This site on a capsid protein poses a mixed chemical problem: greasy side chains, charges and backbone groups lie side by side across strands and loops. How can an antibody Fv cover the greasy parts while giving buried polar groups a partner?

Target: MIPYVLEGGVVAAAEVTIVKTPLIGPNLMFTSLSVLAMDDDNIIATFIEIGIINGTKLIPIDSTPGPFPANTSMTIYWPCMLGAGQGIYAKFSTPTDGDRLTVISHGILEKAVAYDFRASRMGP

Starting design: VH: QVQLVQSGAEVKKPGSSVKVSCKASGYNFTYFKMNWVRQAPGQGLEWMGWINPARDKTYYNPKFKGRVTITADKSTSTAYMELSSLRSEDTAVYYCARPDFETYGYYWGQGTTVTVSS VL: DIVMTQSPDSLAVSLGERATINCRSSQSVQDSQGDNYLEWYQQKPGQPPKLLIYKASNRASGVPDRFSGSGSGTDFTLTISSLQAEDVAVYYCFHQFGRPRTFGGGTKVEIK

Backbone model:
């Protein structure tokens, strides 16, 4: 297992813009420890939703309504495990055209050779 | 429910100004830009510009630069579009439109008919 | 500006037959992640536009499955697989990729 950064970026062009990480590859598992959503401009009063990409579905985890602090970022500490075909997204309302939008997760990448249901792995 | 309710029809003379209102409800007004789009009789749709009410930041389609002013009043959740130096070709239905976070499309107001007669 | 060119300008189709509308953008409307910021709208007289398709191929809520969108980058298609009487309208493509946002010229669909 190795420390890993799962990251996606896009230049905002639409009024509602989604930024996505790459999907976790076959035979890999990523344990997310934190997720950061960031806009590189001074955006006030944007709405950000962070969630999981599961195949073609988006599963929201958390959102922050209302104005952002001066550094226009949202961080959540939501530990989750991502398997093959899964990823993380951040969806932004009202980004300024040309802003660099980023979603970053710090975590642990592991080889998914054998699935083991030991109690310490999948706590609620 | 998201609702955008616009002011009533206007009849104007060339050279005058018109100010159309769009009152928003069913969401936090500062979370989304408000767009303005117009449609002349028998013509297609034409995007005019937007305001971000949280920042009072605006963008205007260069076609309308200098004649259009878009404003917002956060206390009443109302956006305004003012078009000055009216010409007969400004006769159109004017719509406000808010981005739809789920679908990436828009919620539309009912439209405001502005008639400029010479 | 990104220019959106629709074809045909008008289209007459028999009830139950397929209608196909094309839209070409002067520049790509696809972002670096592969998302196409291309929408299709239906407009009936005296009404505001109604969203049919977003991100090129996704049907909006409540839109019948006879409506479908396809294409990427610069070339897009709206298909009505079996035209119904209530589908008589003008159809517009629209992009949200950059500034200004622009509509295509529209395609009027009628019953033959």
């Amino acid at each position: 297992m190795i420390p890993y950064v799962l990251e996606g970026g896009v230049v905002a062009a639409a009024e509602v813009t989604i930024v996505k990480t790459p999907l976790i590859g076959p035979n890999l598992m990523f344990t997310s420890l934190s997720v950061l959503a960031m806009d590189d401009d001074n955006i006030i009063a944007t709405f950000i939703e962070i969630g999981i990409i599961n195949g073609t579905k988006l599963i929201p985890i958390d959102s922050t309504p209302g104005p952002f602090p001066a550094n226009t970022s949202m961080t959540i500490y939501w530990p989750c495990m991502l398997g093959a075909g899964q990823g993380i997204y951040a969806k932004f309302s009202t980004p300024t055209d040309g802003d660099r939008l980023t979603v970053i997760s710090h975590g642990i990448l592991e080889k998914a050779v054998a699935y083991d249901f030991r109690a310490s792995r999948m706590g609620p | 429910q998201v609702q955008l309710v616009q002011s009533g029809a206007e009849v104007k003379k060339p050279g005058s100004s018109v100010k159309v209102s769009c009152k928003a409800s069913g969401y936090n007004f500062t979370y989304f830009k408000m767009n303005w789009v117009r449609q002349a009789p028998g013509q297609g749709l034409e995007w005019m510009g937007w305001i971000n009410p949280a920042r009072d930041k605006t963008y205007y389609n260069p076609k309308f630069k200098g004649r259009v002013t878009i404003t917002a009043d956060k206390s009443t959740s109302t956006a305004y579009m003012e078009l000055s130096s009216l010409r007969s070709e400004d006769t159109a239905v004017y719509y406000c439109a808010r981005p739809d976070f789920e679908t990436y499309g828009y919620y539309w107001g009912q439209g405001t008919t502005v008639t400029v007669s010479s | 500006d990104i220019v959106m060119t629709q074809s045909p300008d008008s289209l007459a189709v028999s009830l139950g037959e397929r209608a196909t509308i094309n839209c070409r953008s002067s520049q790509s409307v696809q972002d670096s992640q592969g998302d196409n910021y291309l929408e299709w709208y239906q407009q009936k007289p005296g009404q505001p536009p109604k969203l049919l398709i977003y991100k090129a191929s996704n049907r909006a809520s409540g839109v019948p499955d006879r409506f479908s969108g396809s294409g990427s980058g610069t070339d897009f298609t709206l298909t009505i697989s079996s035209l119904q009487a209530e589908d008589v309208a003008v159809y517009y493509c629209f992009h949200q990729f950059g500034r200004p946002r622009t509509f295509g010229g529209g395609t009027k669909v009628e019953i033959k």

Every structure and every change in binding here is a prediction, and none has been measured. H: and L: mark the binder's heavy and light chains, each numbered sequentially; residues without a prefix are the target's. The template is the best design so far.

## H:F32Y/H:A54Y

H:F32 rests on S93, and H:A54 grazes I44 and A45. Is predicted binding better with tyrosine at both?

Result: Not better; predicted to be about unchanged, so the template stays. H:Y54 packs against I44 and A45, but H:Y32 only brushes F47, and H:F101 loses E49 and K91. Gains and losses may cancel.

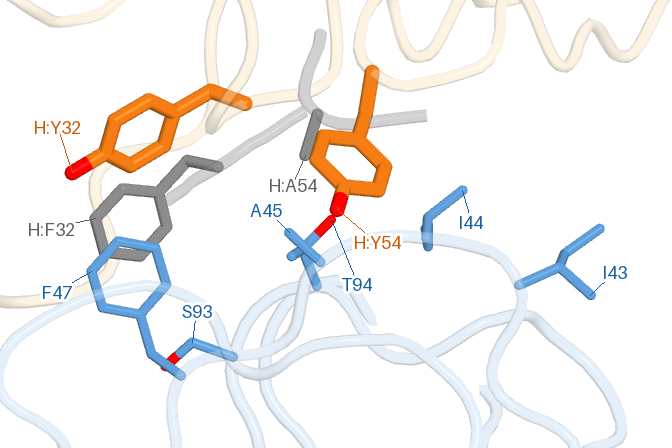
H:F32Y/H:A54Y near I44, A45, F47 and S93, with old side chains gray, new ones orange and target residues blue. Only one of the repeated predictions is pictured each time, with dashes for its possible hydrogen bonds; the text counts only contacts that most of the models share.

## H:P99Y

H:P99, in CDR-H3, lies against E15. Suppose it were tyrosine. Would this become a poorer binder?

Result: Yes, a far poorer one, by prediction. The pose shifts, the tyrosine finds no steady contact, and H:F101 leaves V16. Proline's compact, rigid ring probably helps shape this loop.

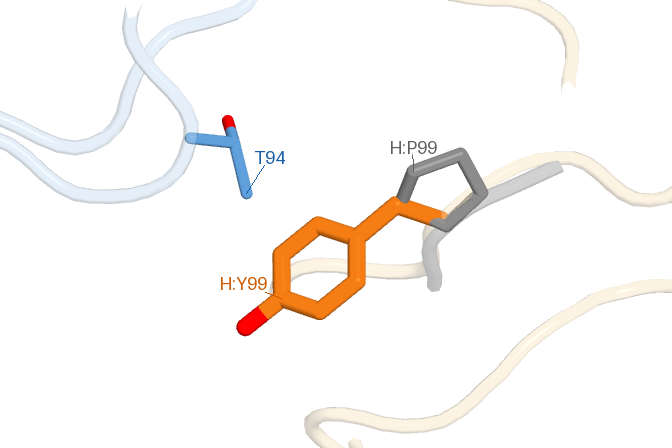
H:P99Y near T94, with the old binder laid onto the new pose.

## H:Y104K

H:Y104 covers V16, I18 and K91. Would a lysine variant be predicted to bind weaker than the template, or stronger?

Result: Much weaker, by prediction; the model cannot place the binder reliably. Lysine presumably covers V16 and I18 poorly and brings positive charge near K91.

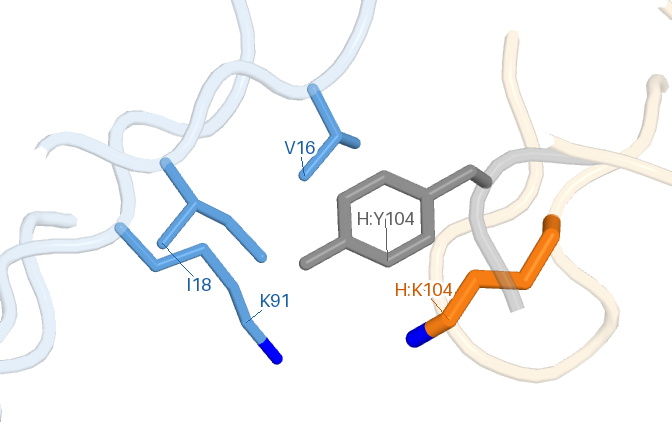
H:Y104K with V16, I18 and K91.

## H:K57I/L:F97I

H:K57 has no lasting target contact, while L:F97 sits on A13. Is modelled binding better with two isoleucines?

Result: No, it is predicted to be worse. L:I97 still meets A13 and H:I57 still holds nothing, so the contacts do not explain the loss.

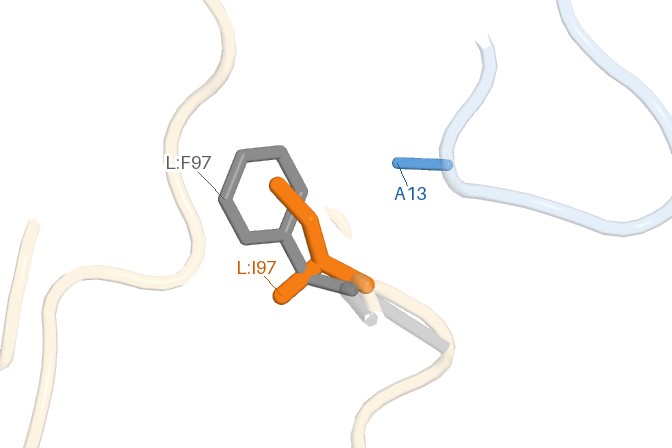
L:F97I beside A13.

## H:F101L/H:Y106W

H:F101 spans V16, F47, E49, K91 and S93, with a backbone hydrogen bond to K91. H:Y106 hydrogen-bonds to E15. Would leucine and tryptophan, respectively, make a poorer binder?

Result: Yes, far poorer in the model, with no dependable pose. Leucine may underfill that broad patch, and tryptophan lacks tyrosine's hydroxyl; either could be responsible.

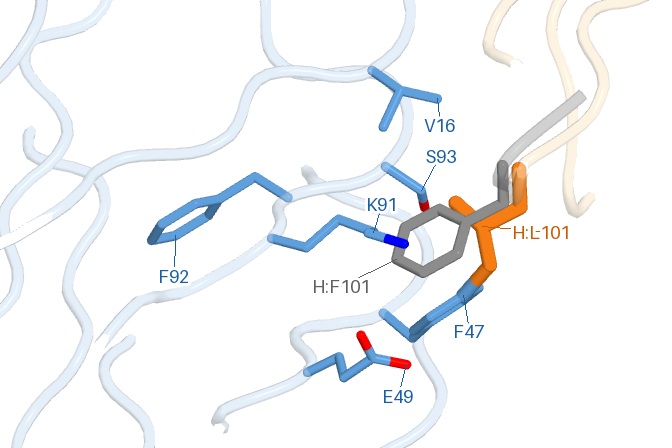
H:F101L with V16, F47, E49, K91, F92 and S93.

## L:R99N

L:R99, in CDR-L3, packs against D97 and forms a salt bridge with it. Would an asparagine variant be expected to bind weaker, or stronger?

Result: Stronger, as modelled, and it becomes the template. L:N99 hydrogen-bonds to D97. With L:R101 already nearby, a short neutral partner may suit this loop better than a second long cation.

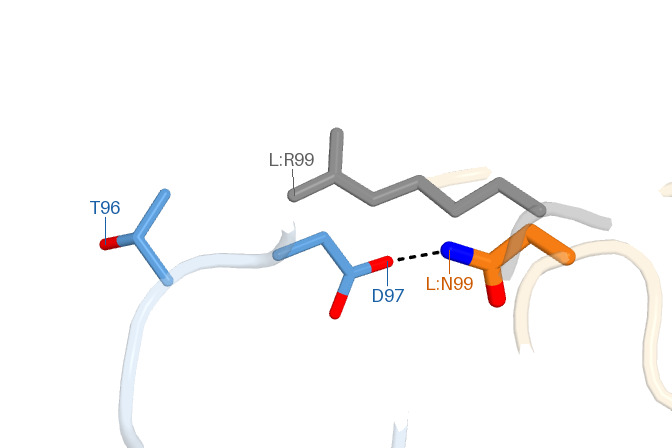
L:R99N beside T96 and D97.

## H:Y106H/L:G98F

H:Y106 hydrogen-bonds to E15, and L:G98 pairs backbone to backbone with A13. Is computed binding better with histidine and phenylalanine there?

Result: No, the prediction is far worse. H:H106 makes no stable contact, and L:F98 merely skims the target around A13 and D97. Losing both hydrogen bonds is a plausible cause.

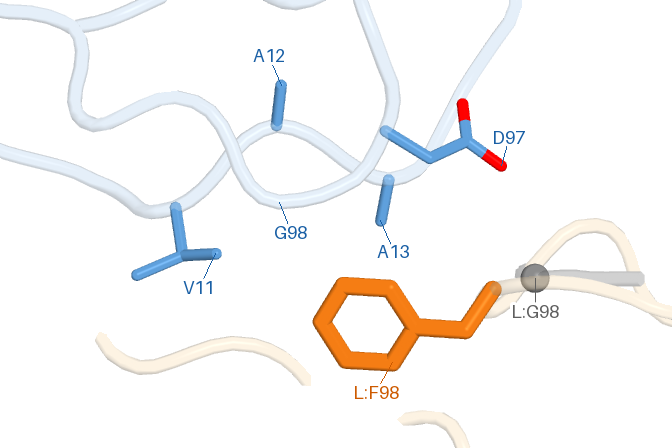
L:G98F near V11, A12, A13, D97 and the target's G98.

## L:R101E

L:R101 lies against E15 in a salt bridge. Suppose its charge were reversed. Would the binder be poorer?

Result: Yes, far poorer by computation, and no trustworthy pose emerges. Glutamate would face two acids, E15 and D97, so repulsion probably replaces attraction.

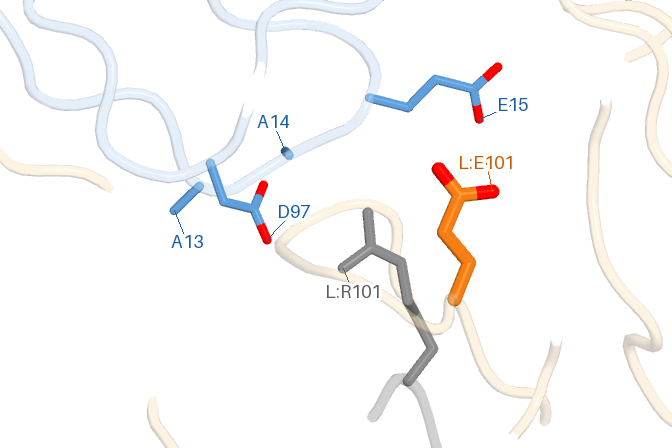
L:R101E with A13, A14, E15 and D97.

## H:A54K/L:S32A

H:A54 lightly touches I44 and A45, as L:S32 does G9 and V10. Would this variant be predicted to bind weaker, or stronger?

Result: Much weaker, as computed. H:K54 reaches T46 and P67, L:A32 loses touch, and the salt bridge from H:K33 to D97 disappears. Tyrosine was tolerated at H:54, so bulk alone seems an unlikely cause; charge or the lost serine might matter.

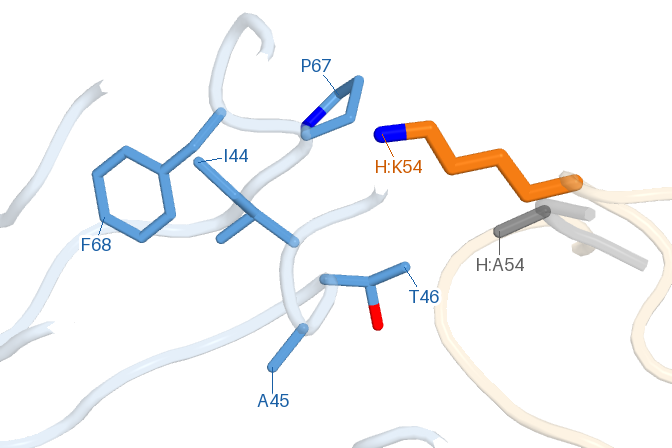
H:A54K near I44, A45, T46, P67 and F68.

## H:Y104F/L:Q33L

H:Y104 rests on V16. L:Q33 packs against V10 and V19 and hydrogen-bonds to the backbone of I18 and K20. Is predicted binding better with greasier residues at both?

Result: No, it is modelled as far worse. H:F104 covers V16, I18 and K91, and L:L33 keeps its packing, but leucine cannot make the hydrogen bonds. Unpartnered strand backbone is a likely cost, though the missing tyrosine hydroxyl may contribute.

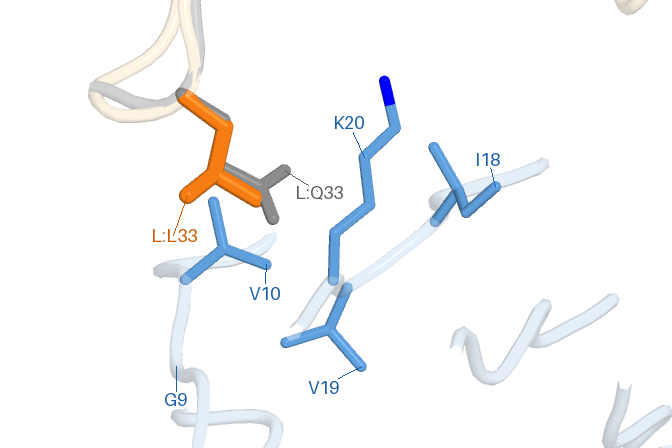
L:Q33L with G9, V10, I18, V19 and K20.

## H:F101Y/L:F97R

H:F101 fills the patch around F47 and K91, and L:F97 contacts A13. Suppose they became tyrosine and arginine. Would the binder be poorer?

Result: Yes, a poorer one is predicted. H:Y101 keeps F47, K91 and S93 but gives up V16 and E49, while L:R97 still meets A13. The hydroxyl may displace the ring, or arginine may suit alanine poorly.

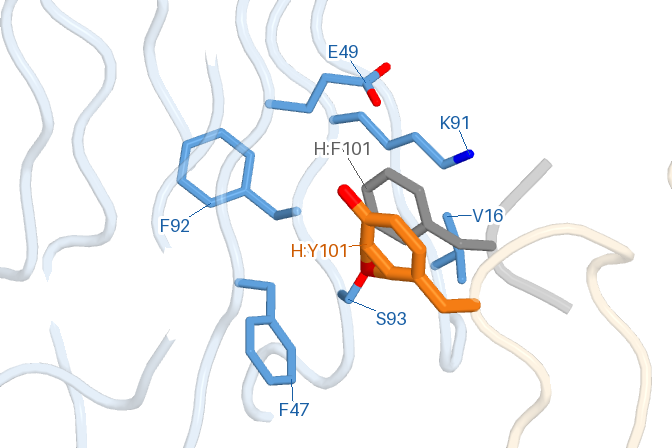
H:F101Y with V16, F47, E49, K91, F92 and S93.

## L:R101T

L:R101 pairs with E15. Would a variant with small, neutral threonine be expected to bind weaker, or stronger?

Result: Weaker, by prediction. Threonine makes no steady contact. The loss is milder than with glutamate, which fits removing an attraction without adding a repulsion.

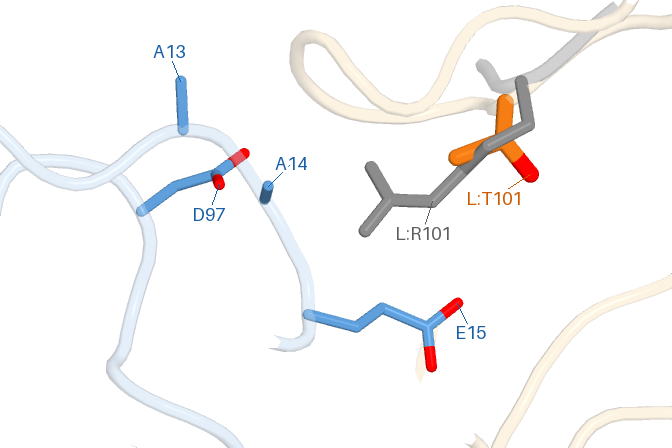
L:R101T with A13, A14, E15 and D97.

## H:K33Y/H:D100L

H:K33 lies on E15 and forms a salt bridge with D97; H:D100 just grazes V16. Is modelled binding better without these two charges?

Result: Better, yes, by prediction, and both edits enter the template. H:Y33 packs against E15 and T94 and hydrogen-bonds to the backbone of P95, while H:L100 still only grazes V16. The ring may fit this loop well, and losing an acid near an acidic surface could also help.

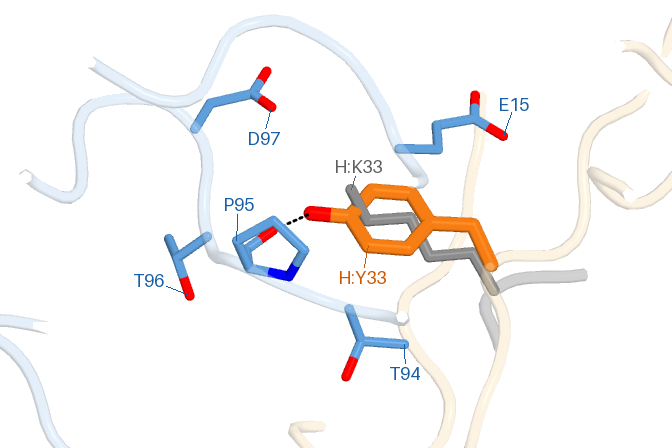
H:K33Y with E15, T94, P95, T96 and D97.

## H:Y33T/H:K57L

H:Y33 touches E15, T94 and P95, and H:K57 now rests on T96. Suppose threonine and leucine replaced them. Would the binder be poorer?

Result: Yes, poorer in the model. H:T33 keeps the packing and hydrogen-bonds to E15 but loses P95, and H:L57 leaves T96. Tyrosine's reach may matter, although both variants with a greasy H:57 fared worse.

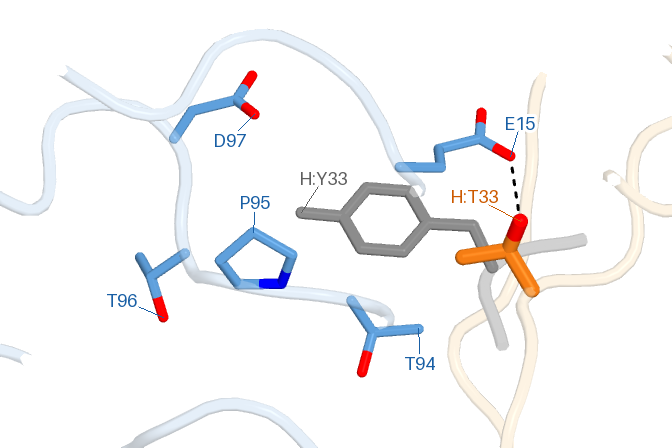
H:Y33T with E15, T94, P95, T96 and D97.

## H:W50N/H:F101W

H:W50 only brushes E15 and D97, while H:F101 covers the patch from V16 to S93. Would this variant be predicted to bind weaker, or stronger?

Result: Stronger, as computed, and it becomes the template. H:N50 hydrogen-bonds to E15, though H:Y106 stops doing so. H:W101 keeps phenylalanine's contacts and adds F92. A polar partner for the acid and a broader ring may both help.

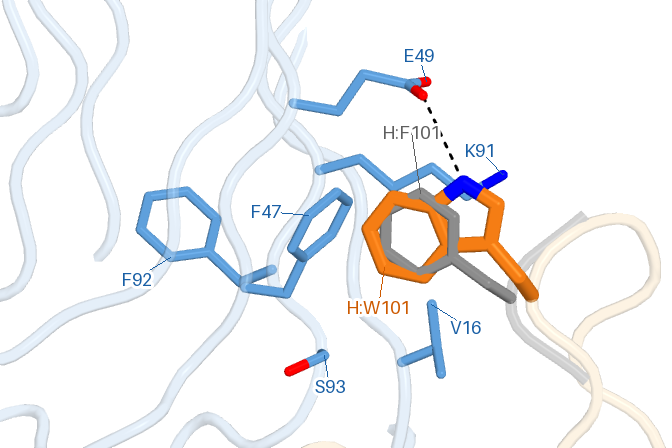
H:F101W with V16, F47, E49, K91, F92 and S93.

## H:W101H/L:R101N

H:W101 spans that same patch, and L:R101 holds E15 and the backbone of A13. Is computed binding better with histidine and asparagine?

Result: No, it is predicted to be far worse, with no reliable pose. Shrinking the ring and removing the salt bridge probably weaken two anchors at once.

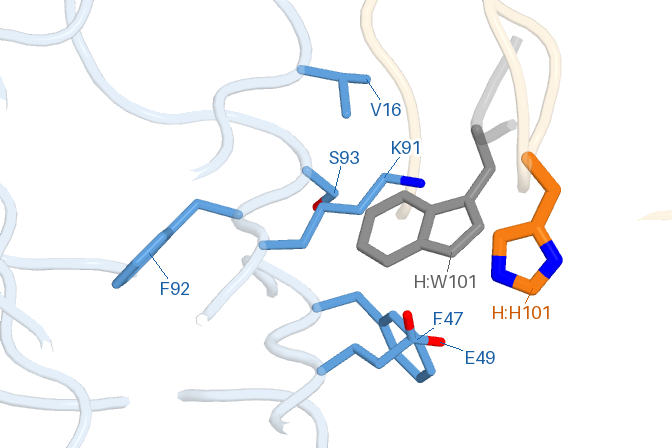
H:W101H with V16, F47, E49, K91, F92 and S93, the variant laid onto the earlier design's pose.

## What does this target want?

The best design carries H:K33Y/H:W50N/H:D100L/H:F101W/L:R99N. It has a confidently modelled interface and is predicted to bind far better than the start.

Final design: VH: QVQLVQSGAEVKKPGSSVKVSCKASGYNFTYFYMNWVRQAPGQGLEWMGNINPARDKTYYNPKFKGRVTITADKSTSTAYMELSSLRSEDTAVYYCARPLWETYGYYWGQGTTVTVSS VL: DIVMTQSPDSLAVSLGERATINCRSSQSVQDSQGDNYLEWYQQKPGQPPKLLIYKASNRASGVPDRFSGSGSGTDFTLTISSLQAEDVAVYYCFHQFGNPRTFGGGTKVEIK

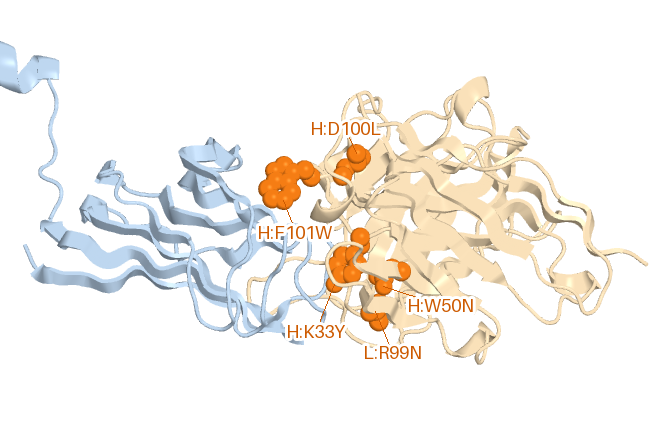
The final complex, with the target pale blue, the binder pale orange and side chains that differ from the start as orange spheres.

The predictions favor surrounding E15 with hydrogen-bond donors, H:N35 and H:N50, and a positive charge, L:R101. At D97, they prefer neutral L:N99 to arginine.

They also favor broad rings: H:W101 over the F47 and K91 patch, H:Y104 over V16 and I18, and H:Y33 against T94 and P95. Keep H:P99 compact and L:Q33 able to bond with the strand backbone. The case for H:33, H:50, H:100, H:101 and L:33 rests on paired edits, so individual credit remains uncertain.

Avoid an acid or a short neutral residue at L:101, lysine at H:104 and a bulky ring at H:99. Be wary of shrinking H:101, or of trading backbone hydrogen bonds for grease.